Student: The target is an antibiotic biosynthesis monooxygenase from Sphingomonadales: MIIITGSASIAEESMAEALRIGCEHSARSRSEPGCISHNCYIDAEDRNVIRFYEQWQDMAAVQGHFAVPESQQFVGQINALADSPPKIELFRAEALDAPF

The starting design is a 94-residue minibinder: NNLTKKEKKEIKKMVLTLLDMIEKAKDSPDAFRALAYFIYYWLKPNKDKLEGFAVDEAMKLIEDFLDDMTDKNMKKAVDFLQKVFNEIIEEVDQ

Co-folded model of the target and the binder:
């Protein structure tokens, strides 16, 4: 499983647009092959930070996601709205069986 | 070259993000594999805006790494990407 996290600092006057774009992107992404989850959030402790949390089955799913033109447009749109460099992180992860 | 102030700001933000990601992934082919896809699909639609930089060579080195994921191919791609991205920052800061 691949986890992708993203975040960007967005000026107050642009946050409504960022959220609309982010929610549309998440909804579109959830229909892609190998998408386990994709969601858009506001940071509860900093209302000027938009966050994304994504789970992908494997690297082929991630490659497919990055190759989607609408995903490329989304990256450009969030970057344009951000007031500082967006942060993007990728993790290889394995879901654990919960012992409790 | 023909970049507006807005375009220079946007390119700088993304290039700084990519450099940070490269620094975190440069010692692991597995970590760099995911980043390589991301960089490739950012470079491709922005090629015209990045005219005058060796974007075609950067994309070729990414392709070579994705086709054969050795430490040698990773280092070639990482070193060249860092060089090109730093050149871009120097240009857009002028």
């Amino acid at each position: 499983m691949i986890i992708i996290t993203g975040s960007a600092s967005i000026a107050e006057e642009s946050m409504a647009e960022a959220l609309r774009i982010g929610c549309e992107h998440s909804a579109r992404s959830r229909s892609e092959p190998g998408c386990i989850s994709h969601n858009c959030y506001i940071d509860a402790e900093d209302r000027n930070v938009i966050r994304f949390y994504e789970q992908w089955q494997d690297m082929a799913a991630v490659q497919g996601h990055f190759a989607v033109p609408e995903s490329q447009q989304f990256v450009g749109q969030i970057n344009a709205l951000a007031d500082s460099p967006p942060k993007i992180e990728l993790f290889r992860a394995e879901a654990l069986d919960a012992p409790f | 070259n023909n970049l507006t102030k807005k375009e220079k700001k946007e390119i700088k933000k993304m290039v700084l993000t990519l450099l940070d990601m490269i620094e975190k992934a440069k010692d692991s082919p597995d970590a760099f594999r995911a980043l390589a896809y991301f960089i490739y699909y950012w470079l491709k639609p922005n090629k015209d805006k990045l005219e005058g930089f060796a974007v075609d060579e950067a994309m070729k080195l990414i392709e070579d790494f994705l086709d054969d994921m050795t430490d040698k191919n990773m280092k070639k791609a990482v070193d060249f990407l860092q060089k090109v991205f730093n050149e871009i920052i120097e240009e857009v800061d002028q």

How does it sit?

Tutor: The binder's first helix runs along the target from Asn79 to Glu89. Its second helix sets Tyr37, Phe38 and Tyr41 around the target's Phe66. Every structure and outcome here is computed, with effects judged by how a prediction model rates the interface and nothing measured in a lab.

Student: What comes of E10D, T17S and A34G? On the target, Glu10 meets Asn79 and Ala80, Thr17 meets Pro86 and Ile88, and Ala34 rests against Met59 and Leu90.

Tutor: This mutant scores far below the start. The binder shifts position: Asp10 has no lasting partner, and Ser17 and Gly34 only graze the target. Glycine may loosen the second helix, though the three effects can't be separated.

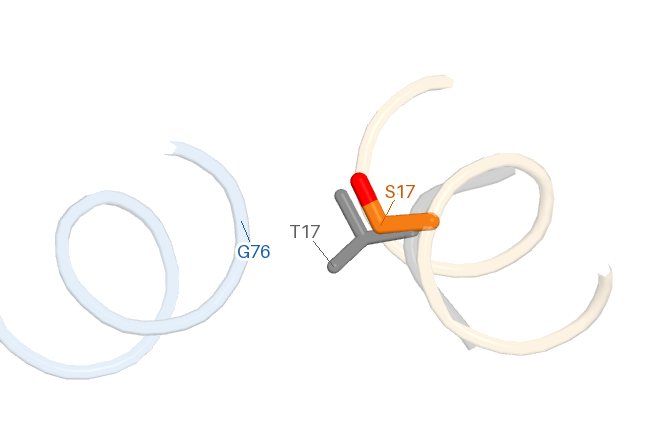
T17S near target Gly76, with the old binder overlaid on the new pose, the old side chain gray, the new orange and the target blue. Each close-up shows one of several predicted models, with close polar atoms joined by dashes; the text goes by what most predictions agree on, which may be fewer bonds.

Student: And E10W, T17V and M21W? All lie in the first helix, where Met21 touches target Ile88.

Tutor: They are predicted to diminish binding greatly, and no reliable placement emerges. Two tryptophans may be too bulky, and valine lacks the hydroxyl that threonine can offer the target's Pro86 backbone.

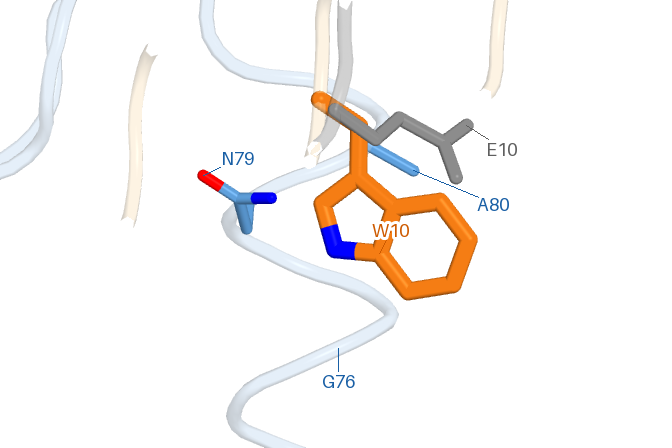
E10W overlaid on the earlier pose, beside target Gly76, Asn79 and Ala80.

Student: Suppose E10D comes with M74L, at a fourth-helix position with no regular target contact?

Tutor: The pair underperforms badly in silico, leaving the binder's position uncertain. The contacts don't explain why, though Met74 might support the binder's own fold.

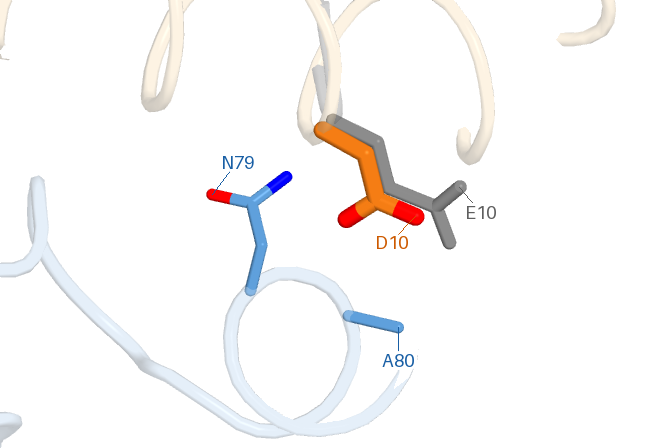
E10D overlaid on the earlier pose, beside target Asn79 and Ala80.

Student: What about E10D with Y37F? Tyr37 lies against target Met59, Gln63 and Phe66, and hydrogen-bonds to Gln63.

Tutor: This mutant is predicted to bind better and becomes the parent sequence, on which further changes build. Asp10 keeps glutamate's contacts, while Phe37 leans on target Gln63 without the hydrogen bond. That largely nonpolar patch may prefer a ring with no hydroxyl, but either change could be responsible.

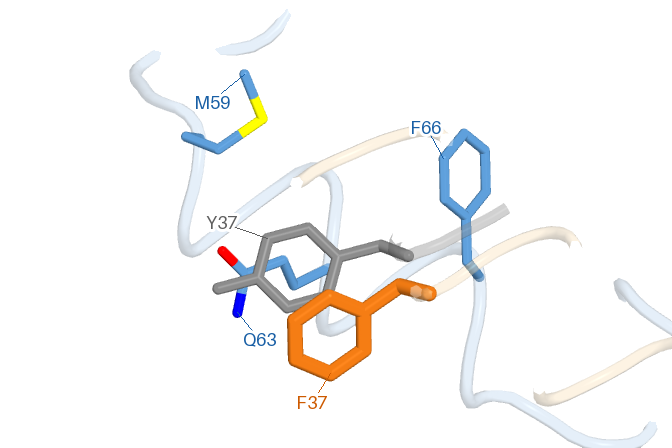
Y37F among target Met59, Gln63 and Phe66.

Student: How do T17S, R33E and E91K fare? Thr17 bonds to the target's Pro86 backbone, Arg33 touches target Met59, and Glu91, in the fourth helix, has no steady partner.

Tutor: Together they score above the parent sequence and are carried forward. Ser17 keeps the bond but loses threonine's packing, and Glu33 still touches Met59. The binder's Lys24 and Asp30 lose their salt bridges. Arg33 started out near target Arg92, so reversing its charge may ease repulsion.

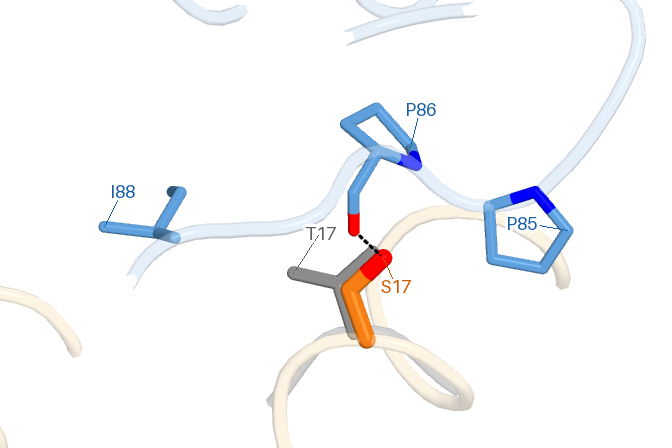
T17S beside target Pro85, Pro86 and Ile88.

Student: What of K13T, M14F and L16F? Lys13 hydrogen-bonds to the target backbone at Asn79 and Ala82, while Met14 and Leu16 touch target Asn79 and Pro85 respectively.

Tutor: The mutant is predicted to bind far worse. Phe14 reaches target Val75 and Asn79, and Thr13 and Phe16 both meet Pro85, but lysine's bonds are gone. The new packing probably can't replace a long side chain whose amine reaches backbone carbonyls.

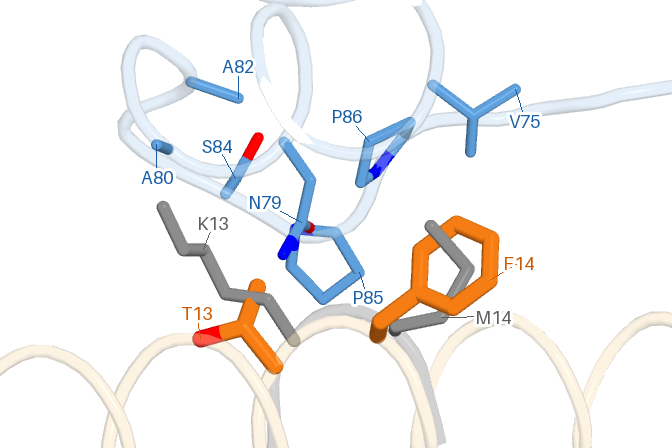
K13T and M14F with target Val75, Asn79, Ala82 and Pro85.

Student: And F37Y with Y41V? Phe37 now touches target Met59, Gln63 and Phe66, and Tyr41 covers target Phe66, Ala67 and Gln72.

Tutor: That scores below the parent sequence. Tyr37 trades Met59 for Ala67, and Val41 reaches only Gln72. Valine seems too short to cover this surface, although the restored hydroxyl at 37 may also cost something.

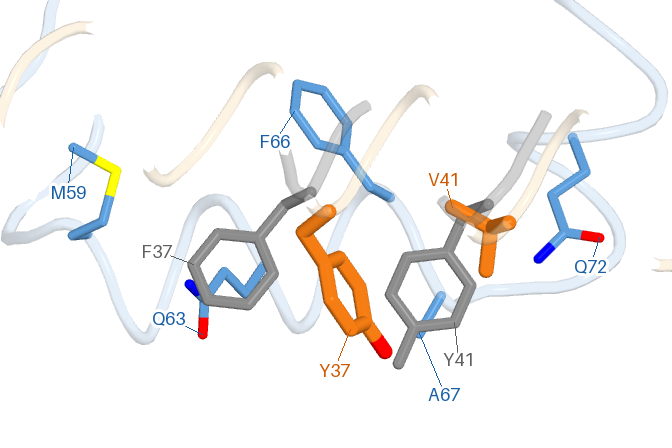
F37Y and Y41V with target Met59, Gln63, Phe66, Ala67 and Gln72.

Student: What happens with S17T and L35S? Ser17 has just its bond to target Pro86, and Leu35, in the second helix, makes no consistent contact.

Tutor: These are predicted to boost binding, and both join the parent sequence. Thr17 keeps the bond and adds packing against target Pro86 and Ile88, while Ser35 brushes target Leu90. Binder Lys24 regains its salt bridge to Glu89, and binder Lys6 bonds to the Ala80 backbone. Threonine's methyl may help, but so may the change at 35.

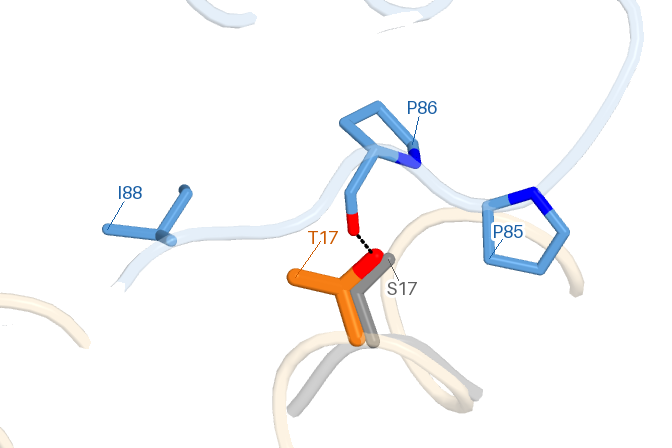
S17T beside target Pro85, Pro86 and Ile88.

Student: How about M14N and Y41Q? Met14 rests on target Asn79, and Tyr41 on target Phe66 and Ala67.

Tutor: The mutant underperforms the parent sequence by a wide margin in silico. Asn14 hydrogen-bonds to target Asn79 and Gln41 to target Gln72, but position 41 no longer touches Phe66. Exposed hydrogen bonds compete with water, so they probably repay little of the lost aromatic packing.

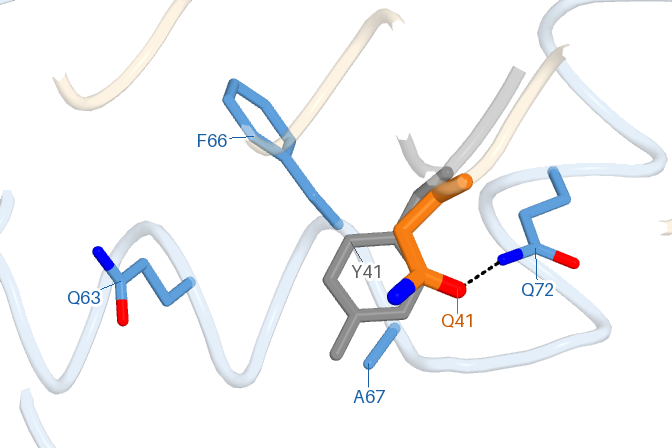
Y41Q near target Gln63, Phe66, Ala67 and Gln72.

Student: And M14R with F37S, replacing that methionine and the ring against target Met59, Gln63 and Phe66?

Tutor: They are predicted to diminish binding sharply. Arg14 bonds to the target's Val75 backbone. Ser37 bonds to Gln63 and still touches Phe66, but loses Met59. Again, polar bonds appear a poor exchange for nonpolar bulk.

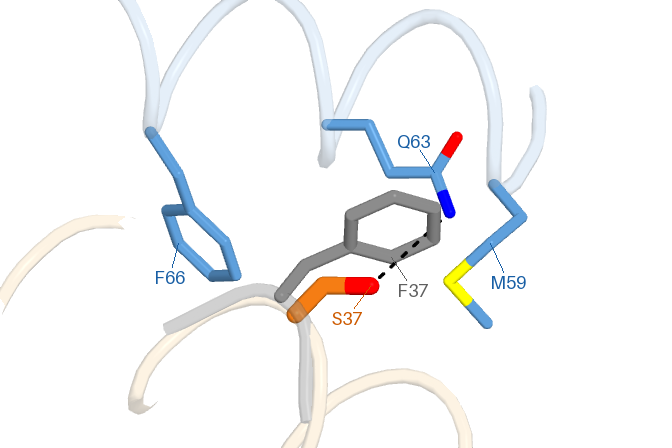
F37S among target Met59, Gln63 and Phe66.

Student: What if that ring changes through F37I, alongside D10N and S28D? Asp10 meets target Asn79 and Ala80, and Ser28 sits in a loop without a regular partner.

Tutor: This scores about level with the parent sequence, which stays. Asn10 and Ile37 keep their predecessors' contacts, and Asp28 gains none. Position 37 may need a well-fitting hydrophobic group more than a ring as such.

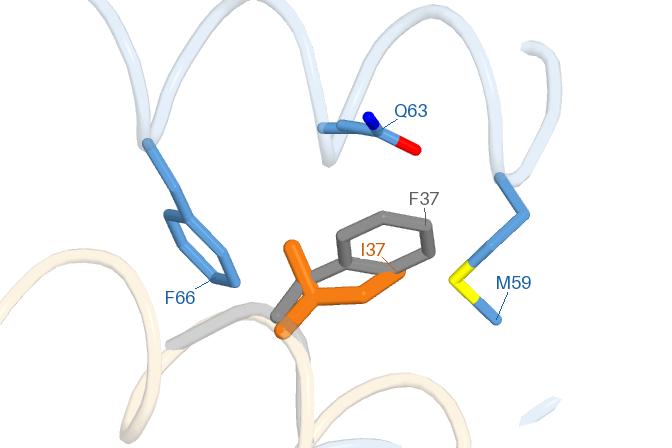
F37I among target Met59, Gln63 and Phe66.

Student: What do F38S and Y41D do? Phe38 nestles among target Phe66, Val75 and Ile88, and Tyr41 covers target Phe66 and Ala67.

Tutor: The mutant scores far below the parent sequence and can't be placed with confidence. Exchanging both rings for small polar groups likely strips the interface of its hydrophobic centre.

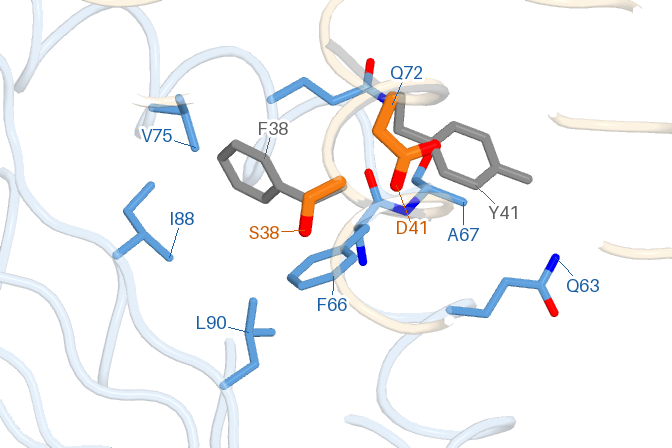
F38S and Y41D overlaid on the earlier pose, with target Phe66, Ala67, Val75 and Ile88.

Student: And M14Q with D30Q? Met14 touches target Asn79, and Asp30 has a backbone hydrogen bond with target Arg92.

Tutor: That is predicted to bind worse. Both glutamines keep those contacts, so the cause is unclear. Elsewhere, Lys6 loses its bond to target Ala80 and Lys13 leaves target Pro85, suggesting a small shift of the first helix.

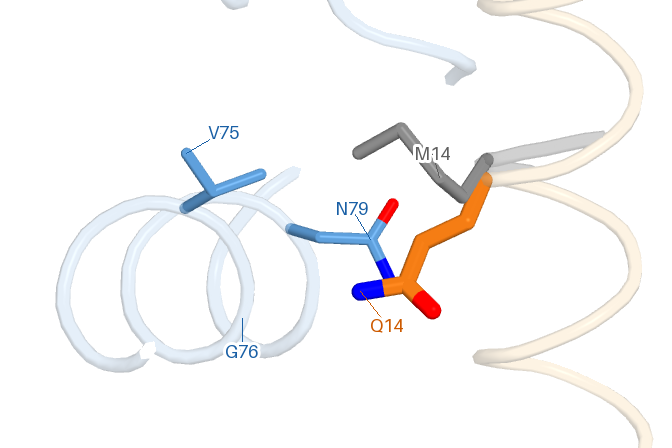
M14Q near target Val75, Gly76 and Asn79.

Student: What about D10N, E33W and A34M? Asp10 sits at target Asn79 and Ala80. Glu33 touches target Met59 and now forms a salt bridge with Arg92, while Ala34 tucks against target Met59 and Leu90.

Tutor: They underperform severely in silico, with no dependable pose. Asn10 was tolerated earlier, which points toward the other two. Tryptophan can't form the salt bridge, and methionine may not fit alanine's space.

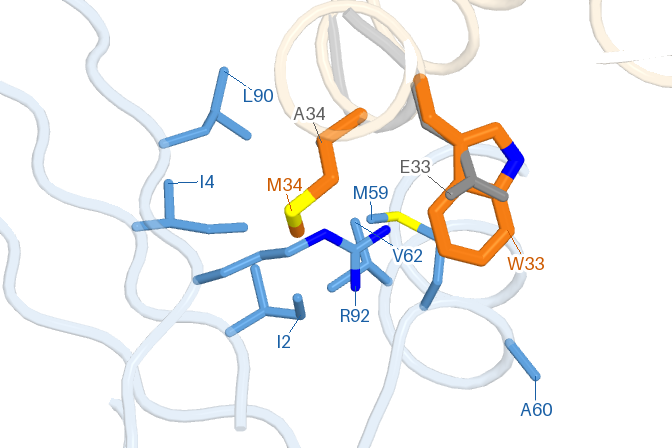
E33W and A34M overlaid on the earlier pose, with target Met59, Leu90 and Arg92.

Student: How do L16P, E33M and F37L compare? Leu16 touches target Pro85, Glu33 pairs with target Arg92, and Phe37 spans target Met59, Gln63 and Phe66.

Tutor: This mutant is predicted to bind much worse. Pro16 still meets Pro85, but Met33 has no salt bridge and Leu37 misses Met59. Proline also tends to distort helices, so all three could contribute.

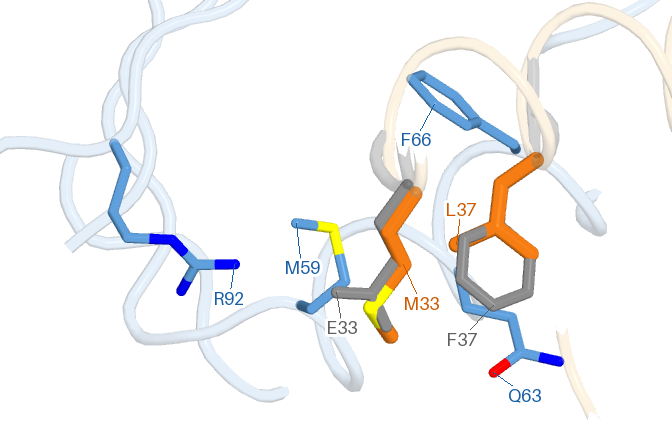
E33M and F37L with target Met59, Gln63, Phe66 and Arg92.

Student: And T17S, V92L and D93S? Thr17 contacts target Pro86 and Ile88, while the other two sit in the fourth helix without steady target partners.

Tutor: Predicted binding is essentially unchanged, and the parent sequence stays. Ser17 keeps the backbone bond but loses the packing, and Leu92 and Ser93 remain unengaged. Threonine's methyl therefore seems dispensable, which cautions against crediting it for the gain with S17T and L35S.

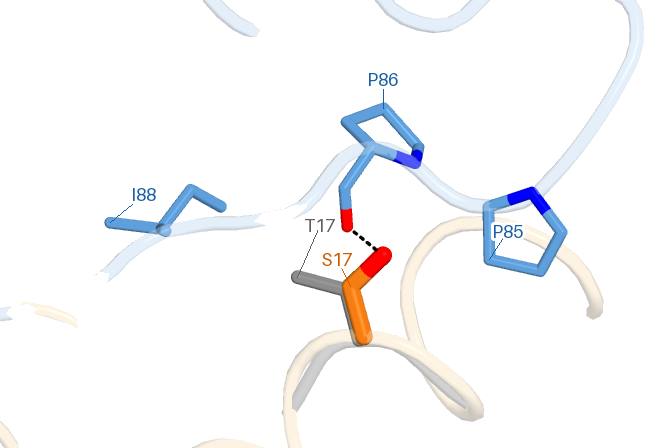
T17S next to target Pro85, Pro86 and Ile88.

Student: Which design comes out best?

Tutor: The one carrying E10D, R33E, L35S, Y37F and E91K: NNLTKKEKKDIKKMVLTLLDMIEKAKDSPDAFEASAFFIYYWLKPNKDKLEGFAVDEAMKLIEDFLDDMTDKNMKKAVDFLQKVFNEIIEKVDQ

It scores far above the start, and its interface is predicted with confidence.

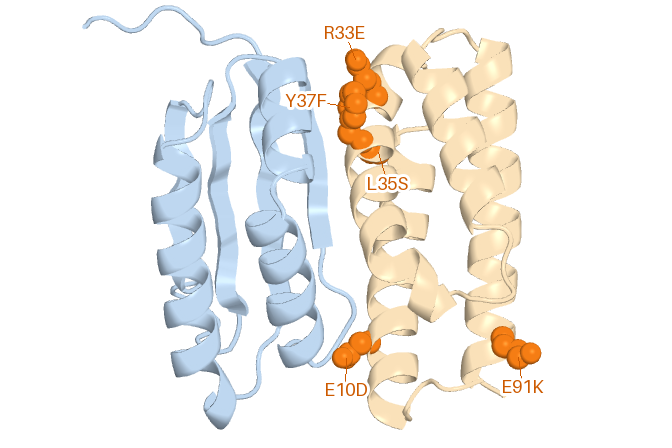
The final complex, with the target pale blue, the binder pale orange and side chains that differ from the start as orange spheres.

Student: So what does this target want from a binder?

Tutor: The changes came in groups, so each position's role is inferred. The predictions favor hydrophobic cover around target Phe66: rings at binder positions 38 and 41, and phenylalanine or isoleucine at 37. Nearby, they favor alanine at 34 against target Met59 and Leu90, and glutamate at 33 facing target Arg92.

Along the first helix, they favor hydrogen bonds to the target's backbone from Lys13 and from threonine or serine at 17, with packing from Met14, Leu16 and Met21. Aspartate or asparagine suits position 10. They disfavor mutants that trade the hydrophobic side chains for polar ones, crowd the interface with tryptophans, or put proline or glycine into the contacting helices.